Scientist: The target is an antibiotic biosynthesis monooxygenase from Ensifer: MTAYNCVRFRVRPGQEERFEQLFRSAGRDFEGLRKMALSKSADGSYFSIAEWESLEAIAAARPMMKANLDTFRDTLLELSQDLGVTDPISGEAIFEMAR

The starting minibinder is: SEEALEGLSPEERLHYELFSRLILIMARYYDKPPEKMSEKVRRELEEELEAIMREAKENPEILEKIVRYLQDLGYEDMVKELIIKVRSQ

The predicted pose of the binder on its target:
Amino acid sequence: MTAYNCVRFRVRPGQEERFEQLFRSAGRDFEGLRKMALSKSADGSYFSIAEWESLEAIAAARPMMKANLDTFRDTLLELSQDLGVTDPISGEAIFEMAR
Amino acid sequence: SEEALEGLSPEERLHYELFSRLILIMARYYDKPPEKMSEKVRRELEEELEAIMREAKENPEILEKIVRYLQDLGYEDMVKELIIKVRSQ
């Protein structure tokens, strides 16, 4: 069942280029990853979105995703005391449509 | 999902359902190592994990897999305390 993992970030002022370069260079040869993108919104927040073959594929990739996070963690602001530097959300698709 | 559950034994179905929940819960905490959790966040996680472990209480193989998964993520001290709690009640 198709699954999605999305992560919101805020980047330290002046670190945007470094963050984007490190994020781009991170290894993503994960079993079951179909597609991913990093987006920047008008307020300067970033989010990643990834489509996976399954939830199990996301779970299996977690150690490498955490290692990737550690490579660019120092470019990030804390979102809150409870969230830390990431605001992740994951779930299985309950509806899919392609155009 | 119902399609993913088709053809599974009762034990396999329970494993899938509990691990789907476990994966979703732990996804919220992958940036939050145990030593940096606030008391509030720790209590919230413990309540969710306790619920899953109680549902696996009568299935030692599934419970063992849950424990191993959480240990591999660095939560072994929390899991040890939860196992004792689940087994004593």

Colleague: Every structure and outcome here is computed, with nothing measured in a lab.

Scientist: Binder Asp31 salt-bridges target Arg73, rests against Leu69 and Thr86, and hydrogen-bonds to the Val85 and Thr86 backbone. Binder Lys40 pairs with target Asp82. Would proline in place of Asp31 and leucine in place of Lys40 hurt binding?

Colleague: Yes, they're predicted to hurt, so the starting sequence remains the working design. No reliable bound arrangement emerges. Each substitution removes a charged partner, and either could be responsible.

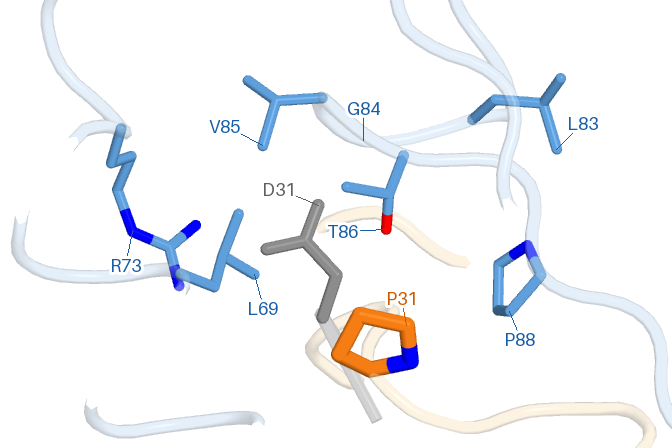
Proline in place of Asp31 near target Leu69, Arg73 and Val85, with the old side chain gray, the new orange and target residues blue. These views use one predicted model apiece and draw its polar contacts as dashes; a bond that most other predictions lack is treated as absent in the text.

Scientist: Binder Ala4, in the first helix, and Met37, in a loop, make no consistent target contact. Is the binder improved by glutamate in place of Ala4 and phenylalanine in place of Met37?

Colleague: It appears so in the prediction, and this becomes the working design. Glu4 hydrogen-bonds to target Met1's backbone, while Phe37 finds no regular partner. Binder Tyr29 gains a backbone hydrogen bond to target Arg62, and binder Lys32 settles against target Gln81 and Gly84, though Lys40's salt bridge goes. Neither substitution can be credited alone.

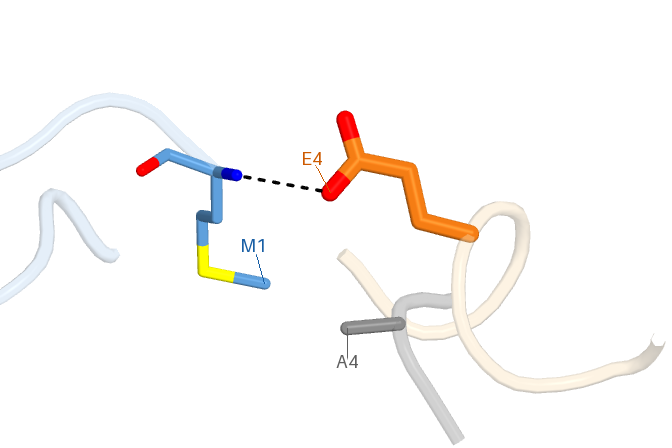
Glutamate in place of Ala4, with target Met1.

Scientist: In the binder's fourth helix, Tyr69 grazes target Ala59 and Leu73 leans on target Arg62. True or false: aspartate in place of Tyr69 and glutamate in place of Leu73 would favor binding.

Colleague: False; they're predicted to disfavor it. Glu73 salt-bridges target Arg62 and Lys66, but Asp69 has no lasting contact, and the recent gains at binder Tyr29 and Lys32 disappear. The new charge pairs may not repay those losses.

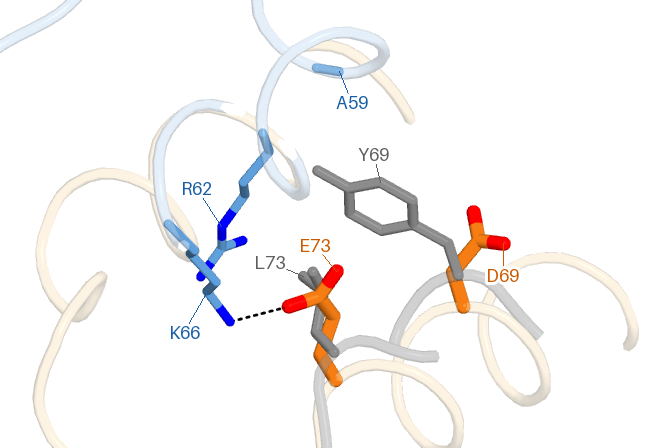
Glutamate in place of Leu73 and aspartate in place of Tyr69, with target Ala59, Arg62 and Lys66.

Scientist: Binder Glu4 bonds to target Met1's backbone. In which direction does aspartate in place of Glu4 push binding?

Colleague: Nowhere; predicted binding stays about the same, and Glu4 is kept. Aspartate makes the same hydrogen bond, so either length seems to serve.

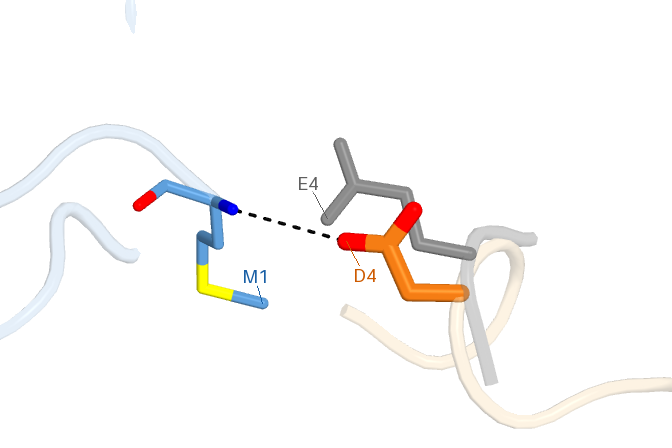
Aspartate in place of Glu4, with target Met1.

Scientist: Leu24, in the binder's second helix, sits against target Leu55 and Ser90. Binder Ser38, in a loop, hydrogen-bonds to target Asp82. Would asparagine in place of Leu24 and lysine in place of Ser38 hurt binding?

Colleague: Yes, they're predicted to hurt badly, leaving the binder's placement uncertain. Polar asparagine may suit that hydrophobic contact poorly, or lysine may be too long to replace serine.

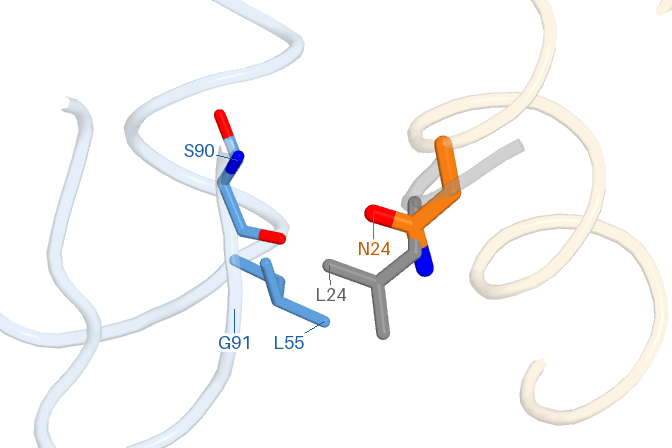
Asparagine in place of Leu24, with target Leu55, Ser90 and Gly91.

Scientist: At that same contact with target Leu55 and Ser90, is the binder improved by tryptophan in place of Leu24?

Colleague: It appears not; predicted binding worsens sharply, with no convincing complex. Being hydrophobic seems insufficient here, probably because the double ring needs too much room.

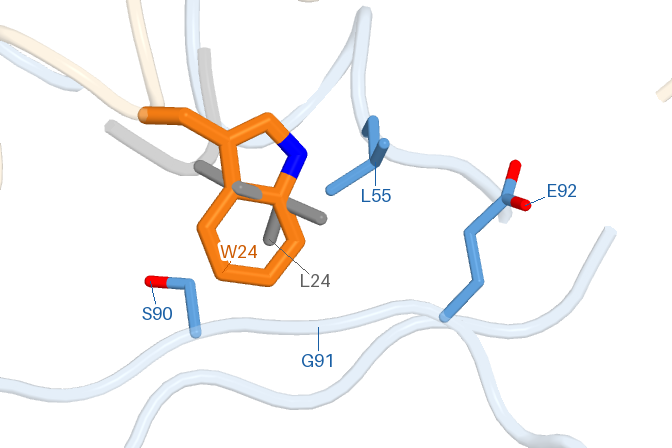
Tryptophan in place of Leu24, with target Leu55, Ser90 and Glu92.

Scientist: Binder Asp31 pairs with target Arg73, and binder Ser38 bonds to target Asp82. True or false: asparagine in place of Asp31 and glutamate in place of Ser38 would favor binding.

Colleague: False; they're expected to disfavor it strongly, and no dependable contacts emerge. Asparagine keeps aspartate's shape but loses its charge, while glutamate may repel target Asp82.

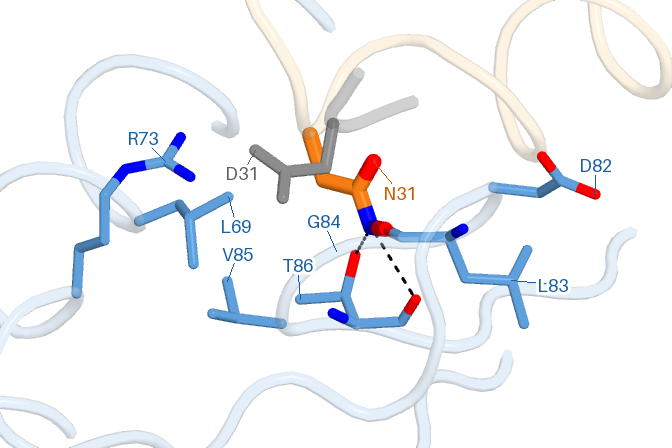
Asparagine in place of Asp31, with target Arg73, Asp82 and Val85.

Scientist: Tyr16, in the binder's second helix, hydrogen-bonds to Glu92 on a target strand. In which direction does phenylalanine in place of Tyr16 push binding?

Colleague: Steeply downward in the prediction, with no well-defined docking. Only the hydroxyl is removed, which suggests its bond to the target's carboxylate is an important anchor.

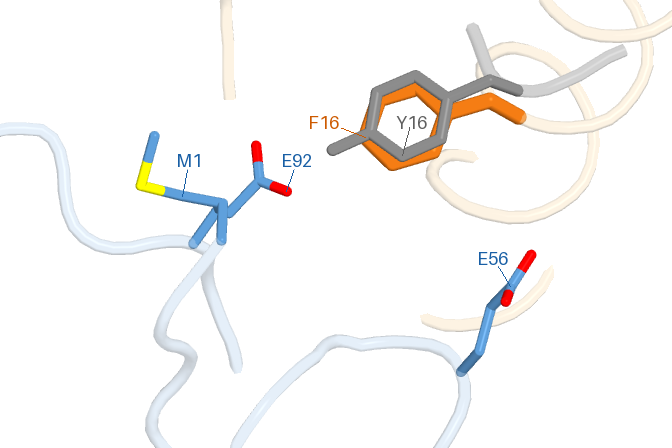
Phenylalanine in place of Tyr16, with target Met1, Glu56 and Glu92.

Scientist: Binder Leu73 lies against target Arg62. Would isoleucine in place of Leu73 hurt how the binder sticks?

Colleague: No, it's predicted to help, actually, and Ile73 joins the working design. It touches the same arginine, so the contacts don't explain the gain.

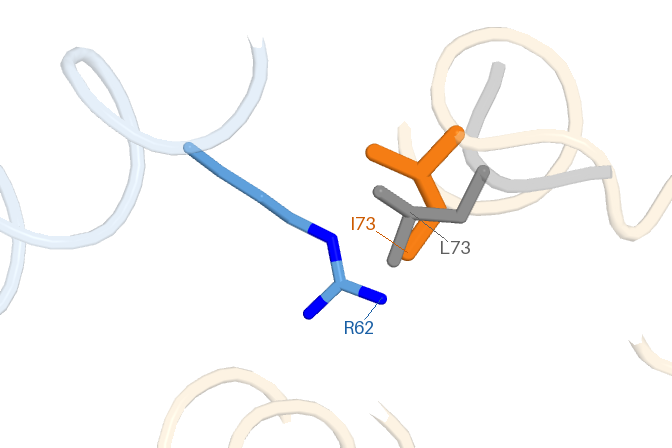
Isoleucine in place of Leu73, with target Arg62.

Scientist: Back to the binder's partners for target Arg73 and Asp82. Is it improved by arginine in place of Asp31 and aspartate in place of Ser38?

Colleague: It appears not; modelled binding worsens greatly, and the binder cannot be placed reliably. Both substitutions could bring like charges together, positive beside target Arg73 and negative beside target Asp82.

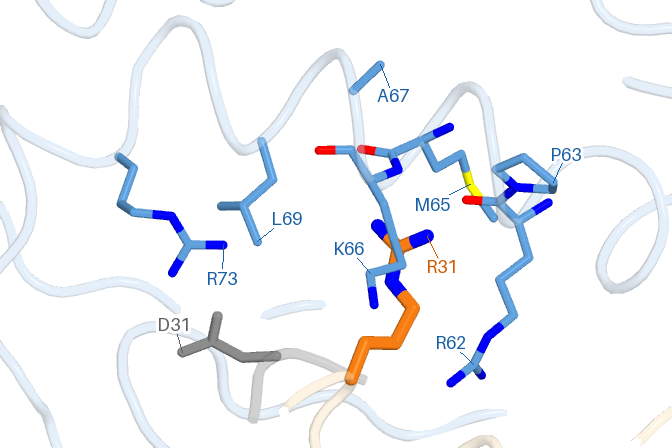
Arginine in place of Asp31, overlaid on the earlier design's pose, with target Arg62, Lys66, Leu69 and Arg73.

Scientist: Binder Tyr16 bonds to target Glu92, and binder Ser20, a helical turn away, brushes target Leu55 and Glu92. True or false: histidine in place of Tyr16 and phenylalanine in place of Ser20 would favor binding.

Colleague: False; a large loss is predicted, with no trustworthy bound structure. Histidine may fall short of the hydroxyl's reach, and phenylalanine may crowd serine's small space.

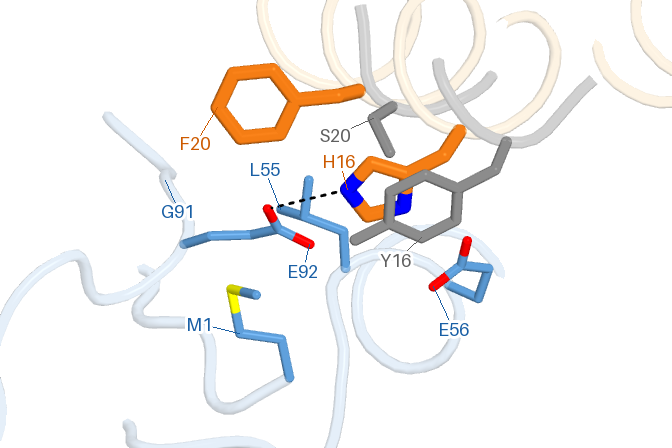
Phenylalanine in place of Ser20 and histidine in place of Tyr16, with target Leu55 and Glu92.

Scientist: Binder Asp31 holds target Arg73, whereas Tyr75, in the binder's fifth helix, has no regular target partner. In which direction do arginine in place of Asp31 and phenylalanine in place of Tyr75 push binding?

Colleague: Far downward, as computed, leaving the interface unresolved. Charge reversal beside target Arg73 is the likelier cause, though Phe75 could affect the binder's fold.

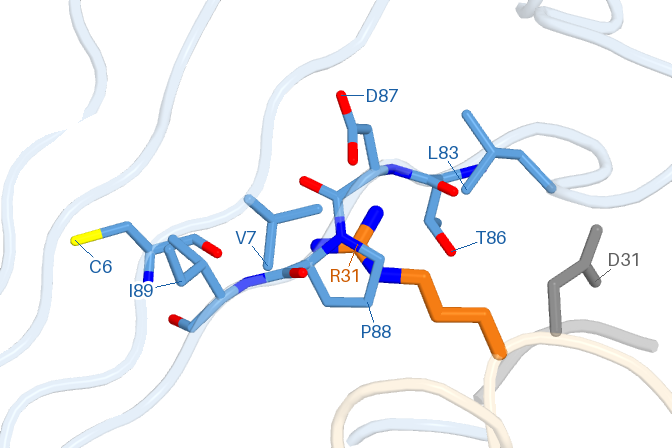
Arginine in place of Asp31, overlaid on the earlier design's pose, with target Leu83, Thr86, Asp87 and Pro88.

Scientist: Binder Glu4 contacts target Met1, and binder Asp31 contacts target Leu69, Arg73 and Val85. Would aspartate in place of Glu4 and asparagine in place of Asp31 hurt binding?

Colleague: Yes, they're predicted to hurt severely, with no credible docking. Asp4 alone makes little difference in the earlier variant, so suspicion falls on the charge lost at position 31.

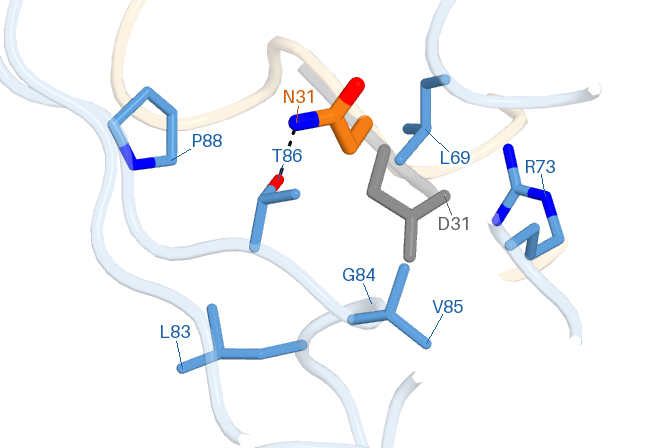
Asparagine in place of Asp31, with target Leu69, Arg73 and Val85.

Scientist: Binder Ile23 nestles against Leu55, Glu56 and Ala59 on a target helix, while binder Ser38 bonds to target Asp82. Is the binder improved by methionine in place of Ile23 and lysine in place of Ser38?

Colleague: It appears not; predicted binding is much worse, and the arrangement is uncertain. Flexible methionine may fit less snugly, but Lys38 also appears in another poor variant, so the blame stays open.

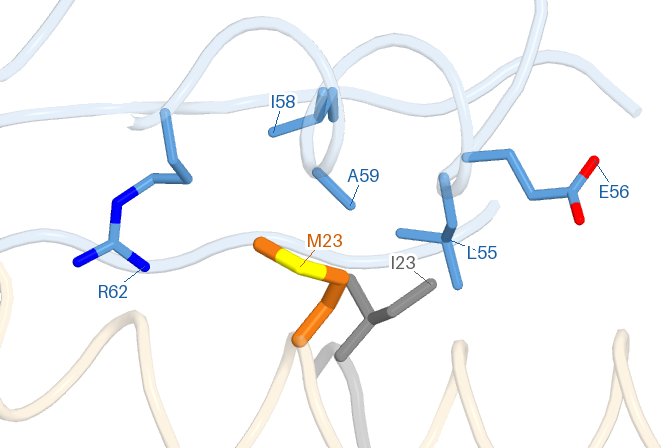
Methionine in place of Ile23, with target Leu55, Glu56 and Ala59.

Scientist: Binder Leu24 touches target Leu55 and Ser90, and binder Met26 hydrogen-bonds through its backbone to target Arg62. True or false: isoleucine in place of Leu24 and valine in place of Met26 would favor binding.

Colleague: True, by a large predicted margin, and both enter the working design. Ile24 meets target Leu55 and Gly91, and Val26 keeps the backbone bond. Binder Tyr29 gains contact with target Asp82, and binder Asp31 with target Gly84. Target Gln81 now hydrogen-bonds with binder Lys36 instead of Lys32. Together, the branched side chains may seat the helix and following loop better.

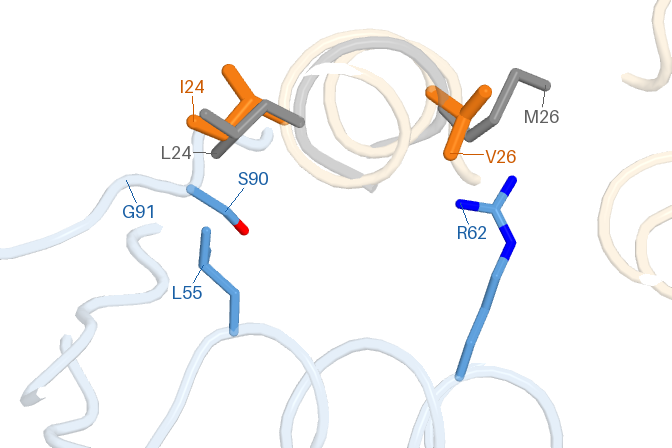
Isoleucine in place of Leu24 and valine in place of Met26, with target Leu55, Arg62, Ser90 and Gly91.

Scientist: In that binder loop, Lys32 salt-bridges target Glu78 and lies along Asp82 and Gly84. In which direction does glutamate in place of Lys32 push binding?

Colleague: Sharply downward in the prediction, with no clear placement. This acidic target loop probably repels glutamate where it attracts lysine.

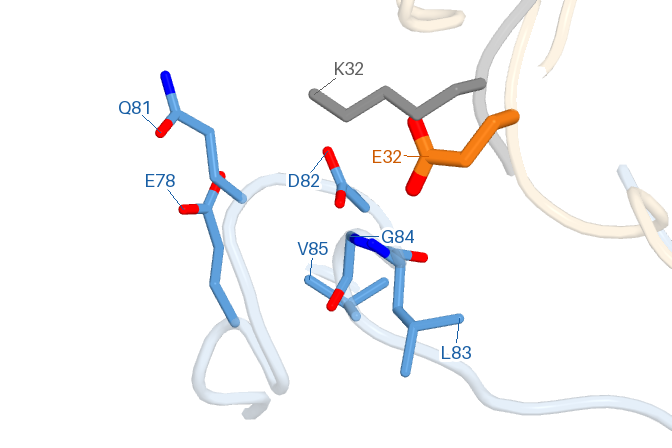
Glutamate in place of Lys32, with target Glu78, Asp82 and Gly84.

Scientist: Arg28, in the binder's second helix, only skims target Leu83 and Pro88. Would lysine in place of Arg28 hurt binding?

Colleague: Yes, it's predicted to hurt a great deal. Lys28 rests on target Leu83 and salt-bridges Asp87, and binder Lys32 regains its bond to target Gln81. However, binder Glu4 loses its hydrogen bond to target Met1, and binder Tyr29 its contacts with target Arg62 and Asp82. The local gain may pull the wider interface out of alignment.

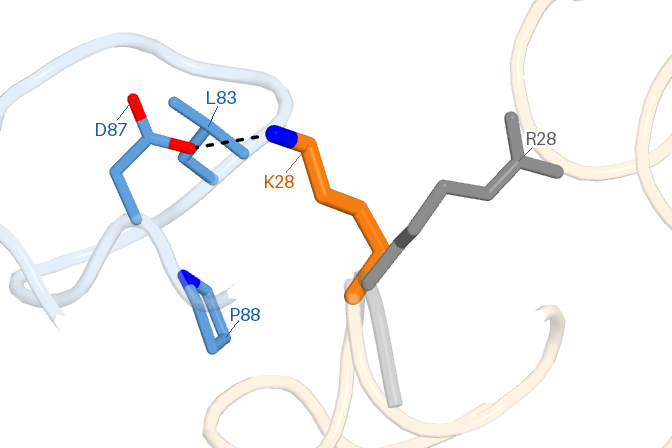
Lysine in place of Arg28, with target Leu83, Asp87 and Pro88.

Scientist: Binder Ser20 lightly contacts target Leu55 and Glu92, and binder Val26's backbone bonds to target Arg62. Is the binder improved by threonine in place of Ser20 and methionine in place of Val26?

Colleague: It appears not; predicted binding worsens. Thr20 presses against target Leu55 and Met26 keeps the backbone bond, but binder Tyr29 loses target Asp82. That contact comes and goes with Val26, hinting that valine supports the loop, though neither variant isolates it.

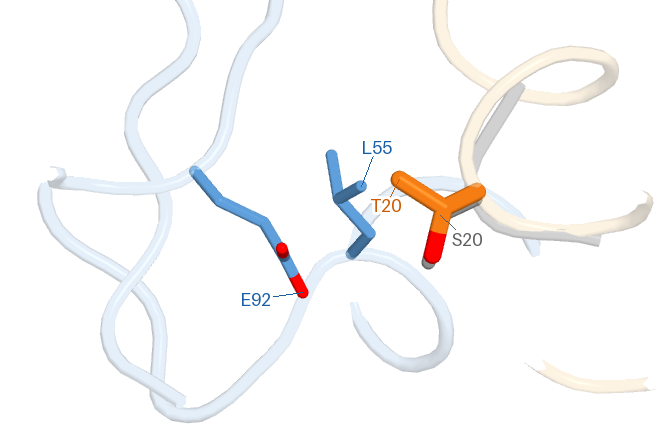
Threonine in place of Ser20, with target Leu55 and Glu92.

Scientist: Which design is best overall?

Colleague: The one carrying Glu4, Ile24, Val26, Phe37 and Ile73. It has a confidently modelled interface and is predicted to bind far better than the start: SEEELEGLSPEERLHYELFSRLIIIVARYYDKPPEKFSEKVRRELEEELEAIMREAKENPEILEKIVRYLQDIGYEDMVKELIIKVRSQ

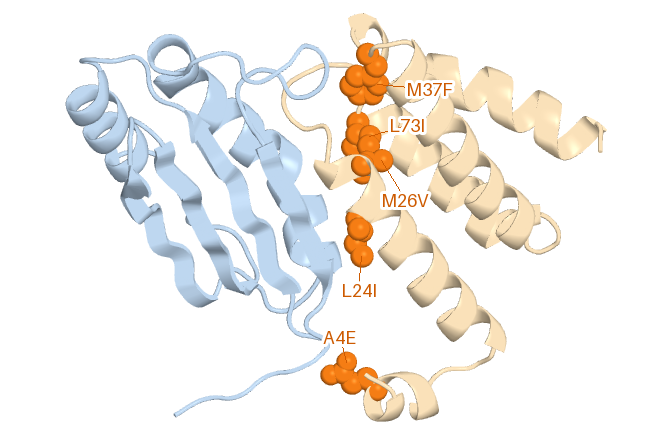
The final complex, with the target pale blue, the binder pale orange and side chains that differ from the start as orange spheres.

Scientist: What does this target want from a binder?

Colleague: The predictions favor polar anchors: binder Tyr16's hydroxyl for target Glu92, positive binder Lys32 for target Glu78, and negative binder Asp31 for target Arg73. Small, polar binder Ser38 seems to suit target Asp82, though positions 31 and 38 only ever change alongside others.

For packing, they favor branched hydrophobic side chains: binder Ile23 and Ile24 around target Leu55, and binder Ile73 against target Arg62, with binder Val26 accompanying Ile24. Binder Tyr29 and Tyr30 also span target helix and loop residues, but their replacement is untested.

They argue against removing or reversing the anchoring charges, putting a bulky ring at binder position 24, or exchanging binder Arg28 for lysine. Both variants that visibly add salt bridges while shedding established contacts fare worse, so the predictions favor preserving the whole interface over gaining a local charge pair.